User: What is the target?

Reply: It is a helix-turn-helix protein from an unclassified Microbacterium, possibly just one domain of it. The site is mostly helical, with a glycine-rich turn, small hydrophobic residues and several charged side chains.

User: My binder is an antibody Fv, numbered sequentially along each chain.

Target sequence: MTLIEEAQLLKALPTPAEARRIREAAGIGVGRLAAEVGVNRVTINMWETGKRRPRGEFRIRYARALADLKHVLEAA

Starting design: VH: EVKLVESGGDLVKPGGSLKLSCAASGFSSSVLLMSWVRQTPDKRLEWVATIWYPSGKKYYPDSVKGRFTISRDNAKNTLYLQIDSLKSEDTAIYFCARWLVRTLIWYWGQGTSVTVSS VL: DIVMTQSPATLSVTPGDRVSLSCRASQTIDHYLHWYQQKSHESPRLLIKFASTLVSGIPSRFSGSGSGSDFTLSINSVEPEDVGVYYCQNDMVALGTFGGGTKLEIK

The two are predicted to dock like this:
């Protein structure tokens, strides 16, 4: 993934509530998303409630996973 | 309308190898997860491999890690499971399954039988 | 690893009975729990998704409840066609684990 693509993903990162809605619309549990991002499920819960913010490489992985979910949902 | 057909199950000796295939038809492009699940003779179900379809990232339980390899050919709409270093405990019916976001359900195939005996 | 424990192992009932099948997770899985039915010589069929949502086409006598670590599948009036094995599966981890199953049989 290029630096330009990475920056675009990070700028398009959904709000915590929006991220939860995307995941739930795809029918995916927090554990499956956590595995894709490389974190534990508690971390996804904290990100979705706004108690913590994703940082560093995990922020990029999270943004990509959510973008993938949005793409699959739009293709449906 | 949607259909998953597994093939490649056989009788094999311990230490051998086997490649299972799962051909899909009637599916739209809303697939998110593709998986292999096995059912052992005692009727236990065990998820043994999963691909996150968009990224292609692969997941395995520790019990099969290093011996099982999931792969796909999207052009042929086919999922594979390579099983190496076969053990007697790998004896099972192997199902492929797909998670579709459009319907929010898992679609299962009929299964293919693998028997590992000396 | 999340261990899914189902009880009872076998449930023998008379048609018309109300039955409840239990599934317990070793850790909280919120509502990320699915129920499957497997009839003899068939692949598993999804009955209930996300603890309580009935799948389209499944008879309304089936319902699910619970959250966190304790879940119940209920059949409010058992039919002879309901014979089979019932599995719960957590959807909280990348490789969801299944319970050991509850065999439902008619006396």
């Amino acid at each position: 993934m290029t630096l330009i693509e990475e920056a675009q993903l990070l700028k398009a990162l959904p709000t915590p509530a929006e991220a939860r809605r995307i995941r739930e619309a795809a029918g995916i549990g927090v554990g499956r998303l956590a595995a894709e991002v490389g974190v534990n499920r508690v971390t996804i819960n904290m990100w979705e409630t706004g108690k913590r913010r994703p940082r560093g490489e995990f922020r990029i992985r999270y943004a990509r996973a959510l973008a993938d979910l949005k793409h699959v949902l739009e293709a449906a | 309308e949607v259909k998953l057909v597994e093939s490649g199950g056989d009788l094999v000796k311990p230490g051998g190898s086997l490649k299972l295939s799962c051909a899909a038809s009637g599916f739209s492009s809303s697939v998110l997860l593709m998986s292999w699940v096995r059912q052992t003779p005692d009727k236990r179900l065990e998820w043994v491999a999963t691909i996150w379809y968009p990224s292609g990232k692969k997941y395995y339980p520790d019990s099969v890690k290093g011996r099982f390899t999931i792969s796909r050919d999207n052009a042929k709409n086919t999922l594979y499971l390579q099983i190496d270093s076969l053990k007697s405990e790998d004896t099972a019916i192997y199902f492929c399954a797909r998670w579709l976001v459009r319907t929010l359900i898992w679609y299962w195939g009929q299964g293919t039988s693998v028997t590992v005996s000396s | 690893d999340i261990v899914m424990t189902q009880s009872p192992a076998t449930l023998s009932v008379t048609p018309g009975d109300r039955v409840s099948l239990s599934c317990r997770a070793s850790q909280t899985i919120d509502h990320y729990l699915h129920w499957y039915q497997q009839k003899s010589h068939e692949s598993p069929r999804l009955l209930i998704k996300f603890a309580s949502t009935l799948v389209s086409g499944i008879p309304s006598r089936f319902s699910g409840s619970g959250s966190g670590s304790d879940f119940t599948l209920s059949i409010n009036s058992v039919e002879p066609e309901d014979v089979g094995v019932y599995y719960c599966q957590n959807d909280m981890v990348a490789l969801g684990t299944f319970g050991g199953g509850t065999k439902l049989e008619i006396k």

How do we compare mutants?

Reply: Each is built on and compared with the incumbent, the best design so far. Every structure and binding effect here is computed, not measured.

User: Heavy-chain Tyr59 rests on target Ala35 and hydrogen-bonds to Glu36. What does p.Tyr59Arg do?

Reply: It is predicted to weaken binding, and the mutant has no reliable pose. Arginine could in principle pair with Glu36, but may be a poor substitute for a ring against Ala35.

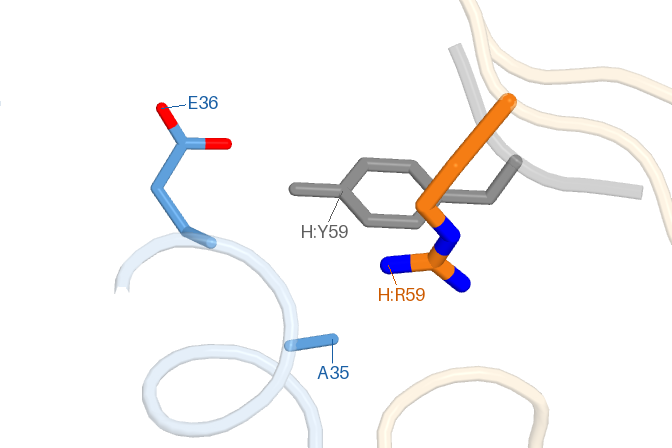
Heavy-chain p.Tyr59Arg overlaid on the earlier pose, with the old side chain gray, the new one orange, and target Ala35 and Glu36 blue. Here and below, any dashes link polar atoms that lie close in one sampled model; the text goes by what most predictions agree on, which may be fewer bonds.

User: What about heavy-chain p.Ser29Val/p.Trp52Asn with light-chain p.His31Lys? Trp52 packs against target Glu36 and Leu69, while Ser29 grazes Ala75 and His31 grazes Glu24.

Reply: The predicted effect is negative, and the binder's placement is uncertain. Losing tryptophan's broad surface is a plausible cause, but the edits cannot be separated.

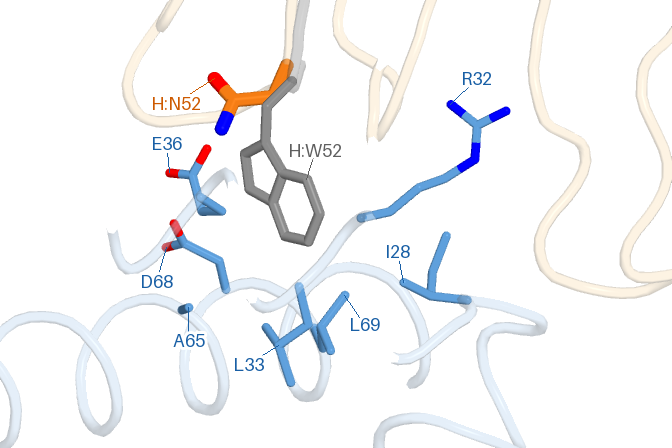
Heavy-chain p.Trp52Asn overlaid on the earlier pose, near target Ile28, Arg32, Glu36 and Leu69.

User: Heavy-chain Leu104, in CDR-H3, sits against target Ala26. How does p.Leu104Val fare?

Reply: It is expected to enhance affinity greatly and becomes the incumbent. Valine only brushes target Ala25, Ala26 and Gly27, but heavy-chain Trp52 gains packing on Arg32, and light-chain Met92 gains contacts with Gly29 and the Arg32 backbone. The shorter side chain may let this particular design settle differently.

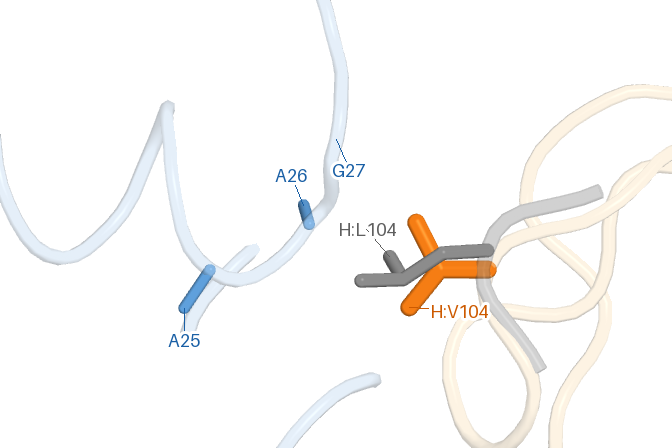
Heavy-chain p.Leu104Val beside target Ala25, Ala26 and Gly27.

User: And heavy-chain p.Tyr59Leu, replacing the tyrosine that contacts target Ala35 and Glu36?

Reply: It is predicted to be severely damaging, with no dependable pose. Leucine is hydrophobic but neither flat nor able to hydrogen-bond, so hydrophobicity alone seems insufficient.

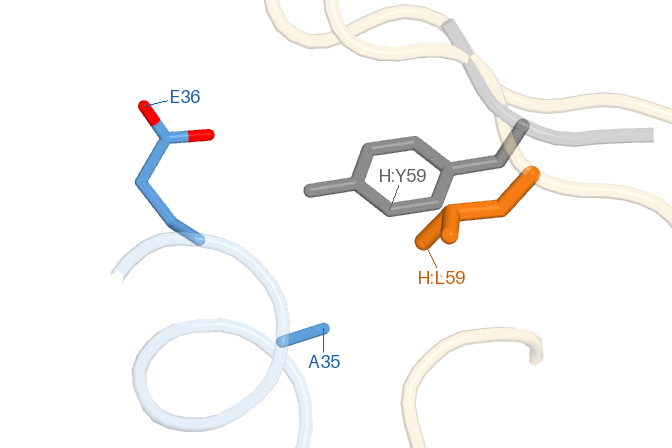
Heavy-chain p.Tyr59Leu beside target Ala35 and Glu36.

User: Heavy-chain Val101 touches target Ala26, Val72 and Leu73. What happens with p.Val101Tyr?

Reply: The predicted effect is strongly negative, and no convincing complex emerges. Tyrosine is probably too large for the space between these hydrophobic residues.

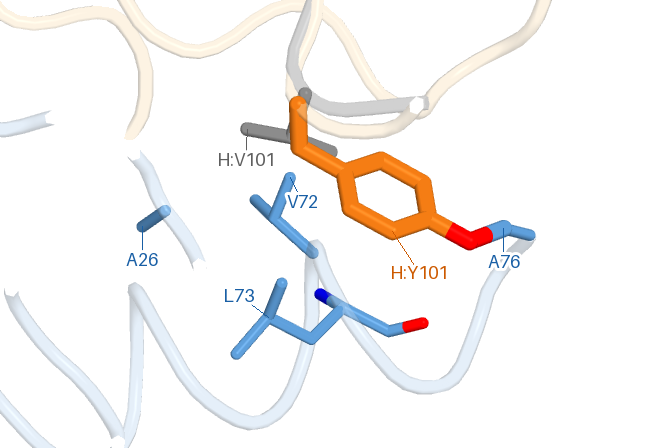
Heavy-chain p.Val101Tyr near target Ala26, Val72, Leu73 and Ala76.

User: How about heavy-chain p.Leu32Tyr, where the leucine meets target Ile28 and Leu69?

Reply: This is expected to reduce affinity sharply, again leaving the pose in doubt. A rigid ring with a polar tip may fit badly in this aliphatic patch.

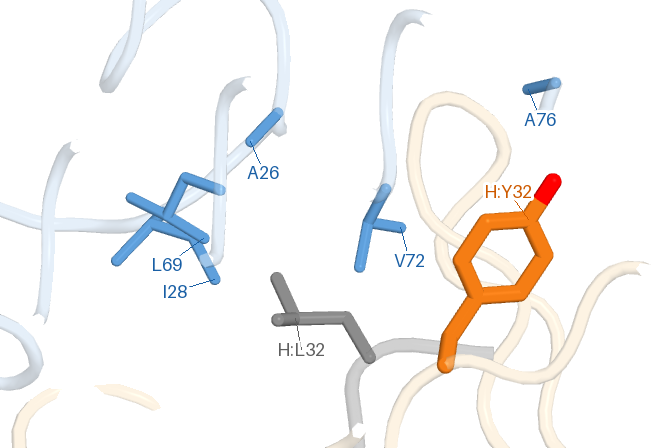
Heavy-chain p.Leu32Tyr near target Ala26, Ile28, Leu69, Val72 and Ala76.

User: Light-chain Phe50 lies on target Gly27. What of p.Phe50Asp?

Reply: It is predicted to weaken binding greatly. Aspartate makes no lasting target contact, and heavy-chain Trp52 loses its packing on Arg32. Glycine exposes the backbone, which a flat ring probably covers better than a short, charged group.

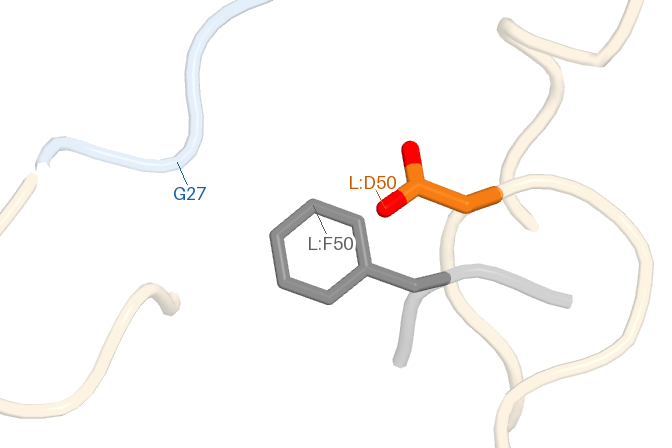
Light-chain p.Phe50Asp beside target Gly27.

User: Light-chain Tyr32 hydrogen-bonds to target Arg23 and the Ile28 backbone, and packs on Ile28 and Gly29. What does p.Tyr32Ser give?

Reply: A large negative effect is predicted, without a trustworthy pose. Serine keeps a hydroxyl but probably lacks the reach and surface to cover the turn.

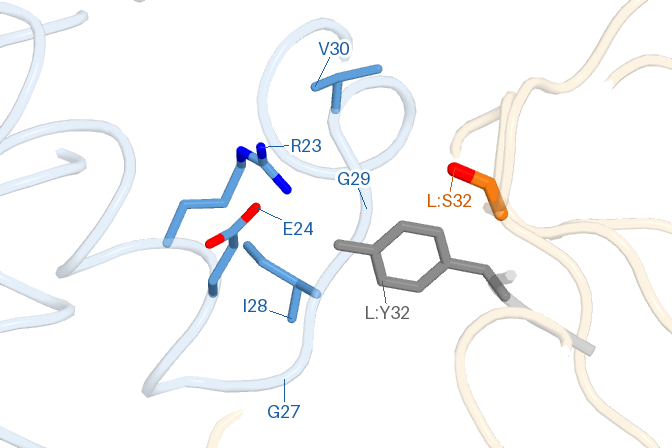
Light-chain p.Tyr32Ser near target Arg23 and the stretch from Gly27 to Val30.

User: Consider heavy-chain p.Ser55Gln with light-chain p.Thr28Tyr/p.Met92Trp. Ser55 hydrogen-bonds to target Glu36, and Thr28 to Arg41 through backbone. Met92 packs on Gly29, Val30 and Arg41, and pairs with the Gly31 and Arg32 backbone.

Reply: Together they are predicted to be highly damaging. Gln55 shifts to target Arg64 and Asp68, Tyr28 has no stable contact, and Trp92 keeps the packing but loses the Gly31 bond. Disrupted hydrogen bonding may be responsible, though no single edit can be blamed.

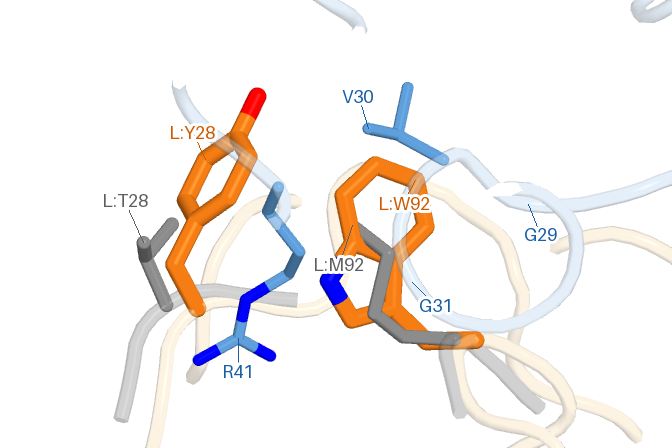
Light-chain p.Thr28Tyr/p.Met92Trp near target Gly29, Val30, Gly31 and Arg41.

User: Light-chain Tyr32 spans target Arg23, Ile28 and Gly29. What about p.Tyr32Asn?

Reply: Affinity is expected to be much reduced. Asparagine instead packs on target Val30 and bonds to its backbone, while neighboring contacts rearrange. These apparently cannot replace the ring's coverage of the turn.

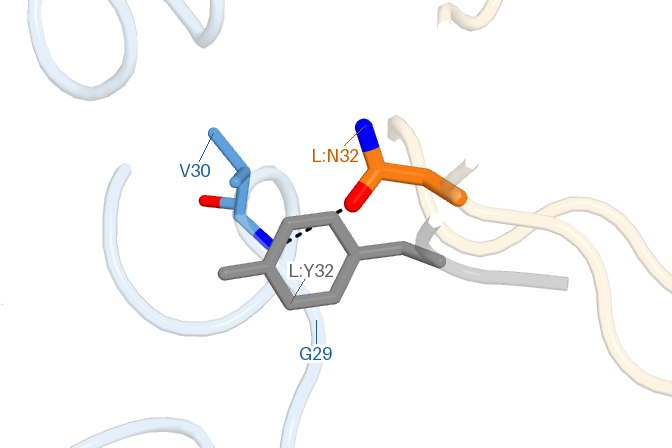
Light-chain p.Tyr32Asn near target Gly29 and Val30, with the old binder overlaid on the new pose.

User: And p.Tyr32Arg, at that same light-chain position by target Arg23?

Reply: It is predicted to weaken binding, though less than serine or asparagine. Arginine still packs on target Ile28 and Gly29 and bonds to the Gly27 backbone, but brings positive charge near Arg23. Its length probably preserves coverage at the price of repulsion.

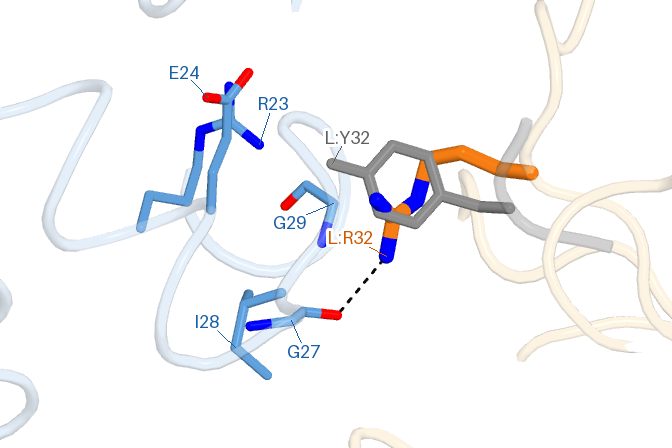
Light-chain p.Tyr32Arg near target Arg23, Glu24, Gly27, Ile28 and Gly29.

User: Light-chain Met92, in CDR-L3, runs along target Gly29 to Arg32 and touches Arg41. How does p.Met92Asp do?

Reply: It is predicted to be advantageous and becomes the incumbent. Aspartate stays against target Gly29, hydrogen-bonds to the Val30 and Gly31 backbone, and forms a salt bridge with Arg41. A short acceptor likely suits the backbone amides exposed where a helix begins.

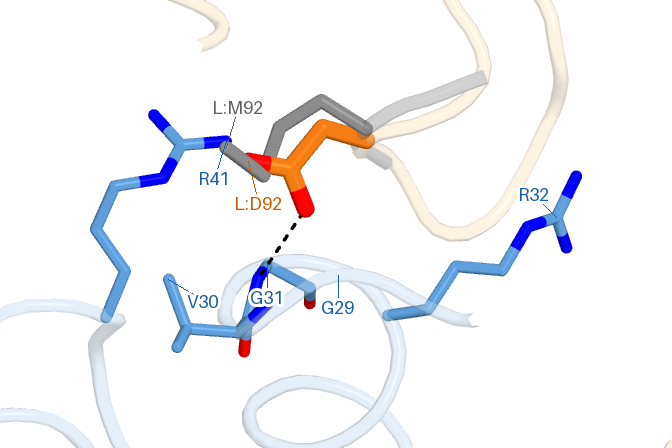
Light-chain p.Met92Asp near target Gly29, Val30, Gly31, Arg32 and Arg41.

User: Light-chain Gly96 only skims target Arg32. What does p.Gly96Ile change?

Reply: The predicted effect is negative. Isoleucine adds no real contact, while heavy-chain Trp52 loses a hydrogen bond to target Glu36 and heavy-chain Val101 leaves Ala26. Local contacts do not explain this, though the loop may need glycine's small size or flexibility.

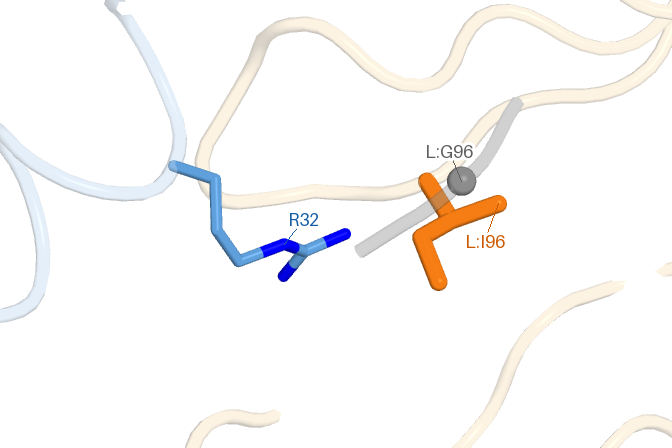
Light-chain p.Gly96Ile beside target Arg32.

User: Light-chain Asp92 engages the target's Val30 and Gly31 backbone and Arg41. What about p.Asp92Asn?

Reply: It is predicted to be tolerated, with little change, so Asp92 stays. Asparagine loses the Arg41 contacts but keeps the Gly29 packing and the bonds to Val30 and Gly31. This suggests that those backbone bonds matter more than the salt bridge.

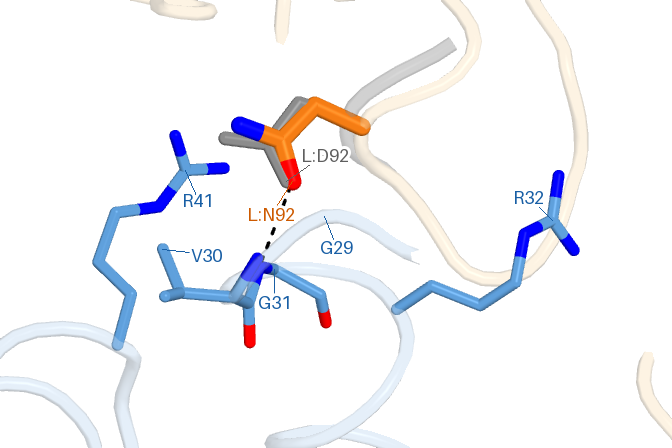
Light-chain p.Asp92Asn near target Gly29, Val30, Gly31, Arg32 and Arg41.

User: Take heavy-chain p.Pro54Met/p.Tyr59Phe/p.Arg102Tyr. Pro54 touches target Asp68, Tyr59 contacts Ala35 and Glu36, and Arg102 rests on Ala76.

Reply: The predicted effect is neutral, and the incumbent stands. Met54 touches both Asp68 and His71, Tyr102 keeps Ala76, and Phe59 packs on Ala35 without hydrogen bonds. The ring may matter more than the hydroxyl at 59, although the other edits could mask a loss.

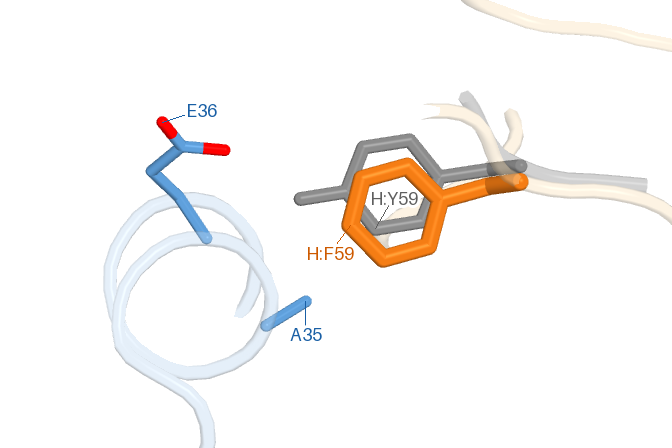
Heavy-chain p.Tyr59Phe beside target Ala35 and Glu36.

User: What about heavy-chain p.Val31Ile/p.Val104Leu with light-chain p.Val93Asp? Val31 grazes target Val72, Val104 grazes Ala25 and Gly27, and Val93 has a backbone hydrogen bond to Arg32.

Reply: This mutant is predicted to strengthen binding and becomes the incumbent. Leu104 regains Ala26, while Ile31 and Asp93 contact the target much as before. Heavy-chain Ser30 and Leu32 gain packing on Val72, though contacts with Ala76 are lost. Asp93 may complement the nearby positive charge, but no edit is isolated. The return of leucine suggests that valine's earlier benefit depends on context.

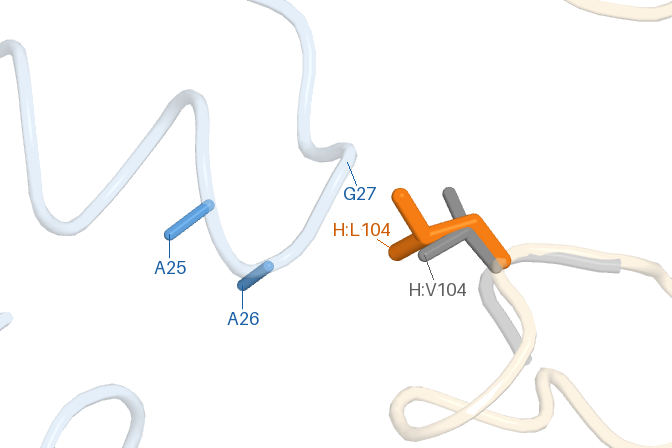
Heavy-chain p.Val104Leu beside target Ala25, Ala26 and Gly27.

User: Light-chain Thr28 now just brushes target Arg41. What does p.Thr28Glu do?

Reply: It is predicted to be tolerated, with no clear gain, and is not kept. Glu28 makes a backbone hydrogen bond to Arg41 but no salt bridge, so its charge seems to add little.

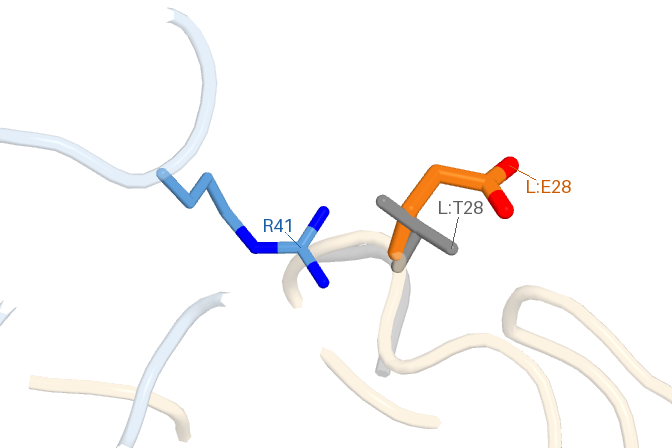
Light-chain p.Thr28Glu beside target Arg41.

User: And heavy-chain p.Tyr59Glu, where tyrosine packs on target Ala35 and hydrogen-bonds to both Ala35 and Glu36?

Reply: It is expected to reduce affinity. Glutamate hardly reaches Ala35 and makes none of those bonds. Losing the ring probably hurts, and repulsion from Glu36 may contribute.

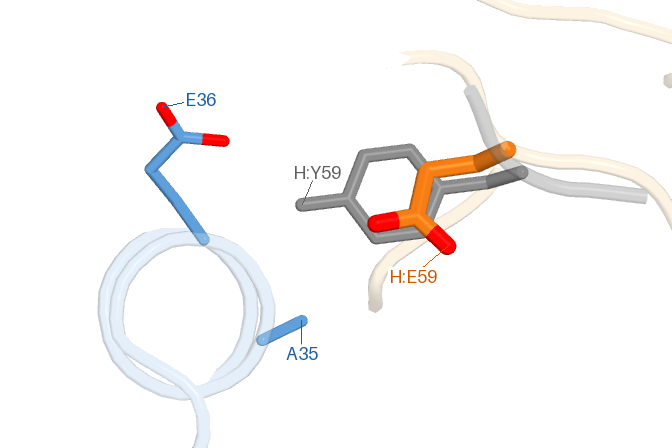
Heavy-chain p.Tyr59Glu beside target Ala35 and Glu36.

User: Which design comes out best overall?

Reply: The one carrying heavy-chain p.Val31Ile and light-chain p.Met92Asp/p.Val93Asp, with heavy-chain position 104 back at leucine. It is predicted to bind far more strongly than the starting design, and its interface is modelled with confidence.

Final design: VH: EVKLVESGGDLVKPGGSLKLSCAASGFSSSILLMSWVRQTPDKRLEWVATIWYPSGKKYYPDSVKGRFTISRDNAKNTLYLQIDSLKSEDTAIYFCARWLVRTLIWYWGQGTSVTVSS VL: DIVMTQSPATLSVTPGDRVSLSCRASQTIDHYLHWYQQKSHESPRLLIKFASTLVSGIPSRFSGSGSGSDFTLSINSVEPEDVGVYYCQNDDDALGTFGGGTKLEIK

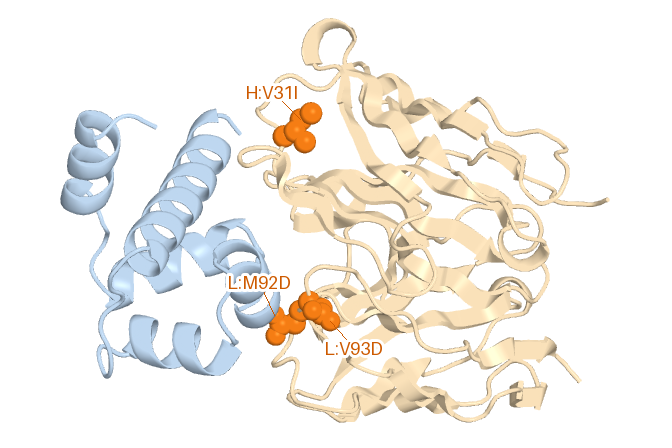
The final complex, with the target pale blue, the binder pale orange, and side chains that differ from the start as orange spheres.

User: What does this target want from a binder?

Reply: The predictions favor close coverage of the target's turn from Gly27 to Gly31, using aromatic rings at light-chain 32 and 50 and a short acceptor, aspartate or asparagine, at light-chain 92. Light-chain Asp91 pairs with target Arg32, though no mutant tests it.

The hydrophobic patch formed by target Ala26, Ile28, Leu69, Val72 and Leu73 suits modest aliphatic side chains: heavy-chain Leu32, Val101, and leucine or valine at 104, depending on context. Around target Ala35 and Glu36, the predictions favor a ring at heavy-chain 59, supported by heavy-chain Trp52 and Ser55, which are only tested alongside other edits.

They argue against tyrosine at heavy-chain 32 or 101, small or charged replacements for the interface rings, positive charge beside target Arg23, and bulk at light-chain 96.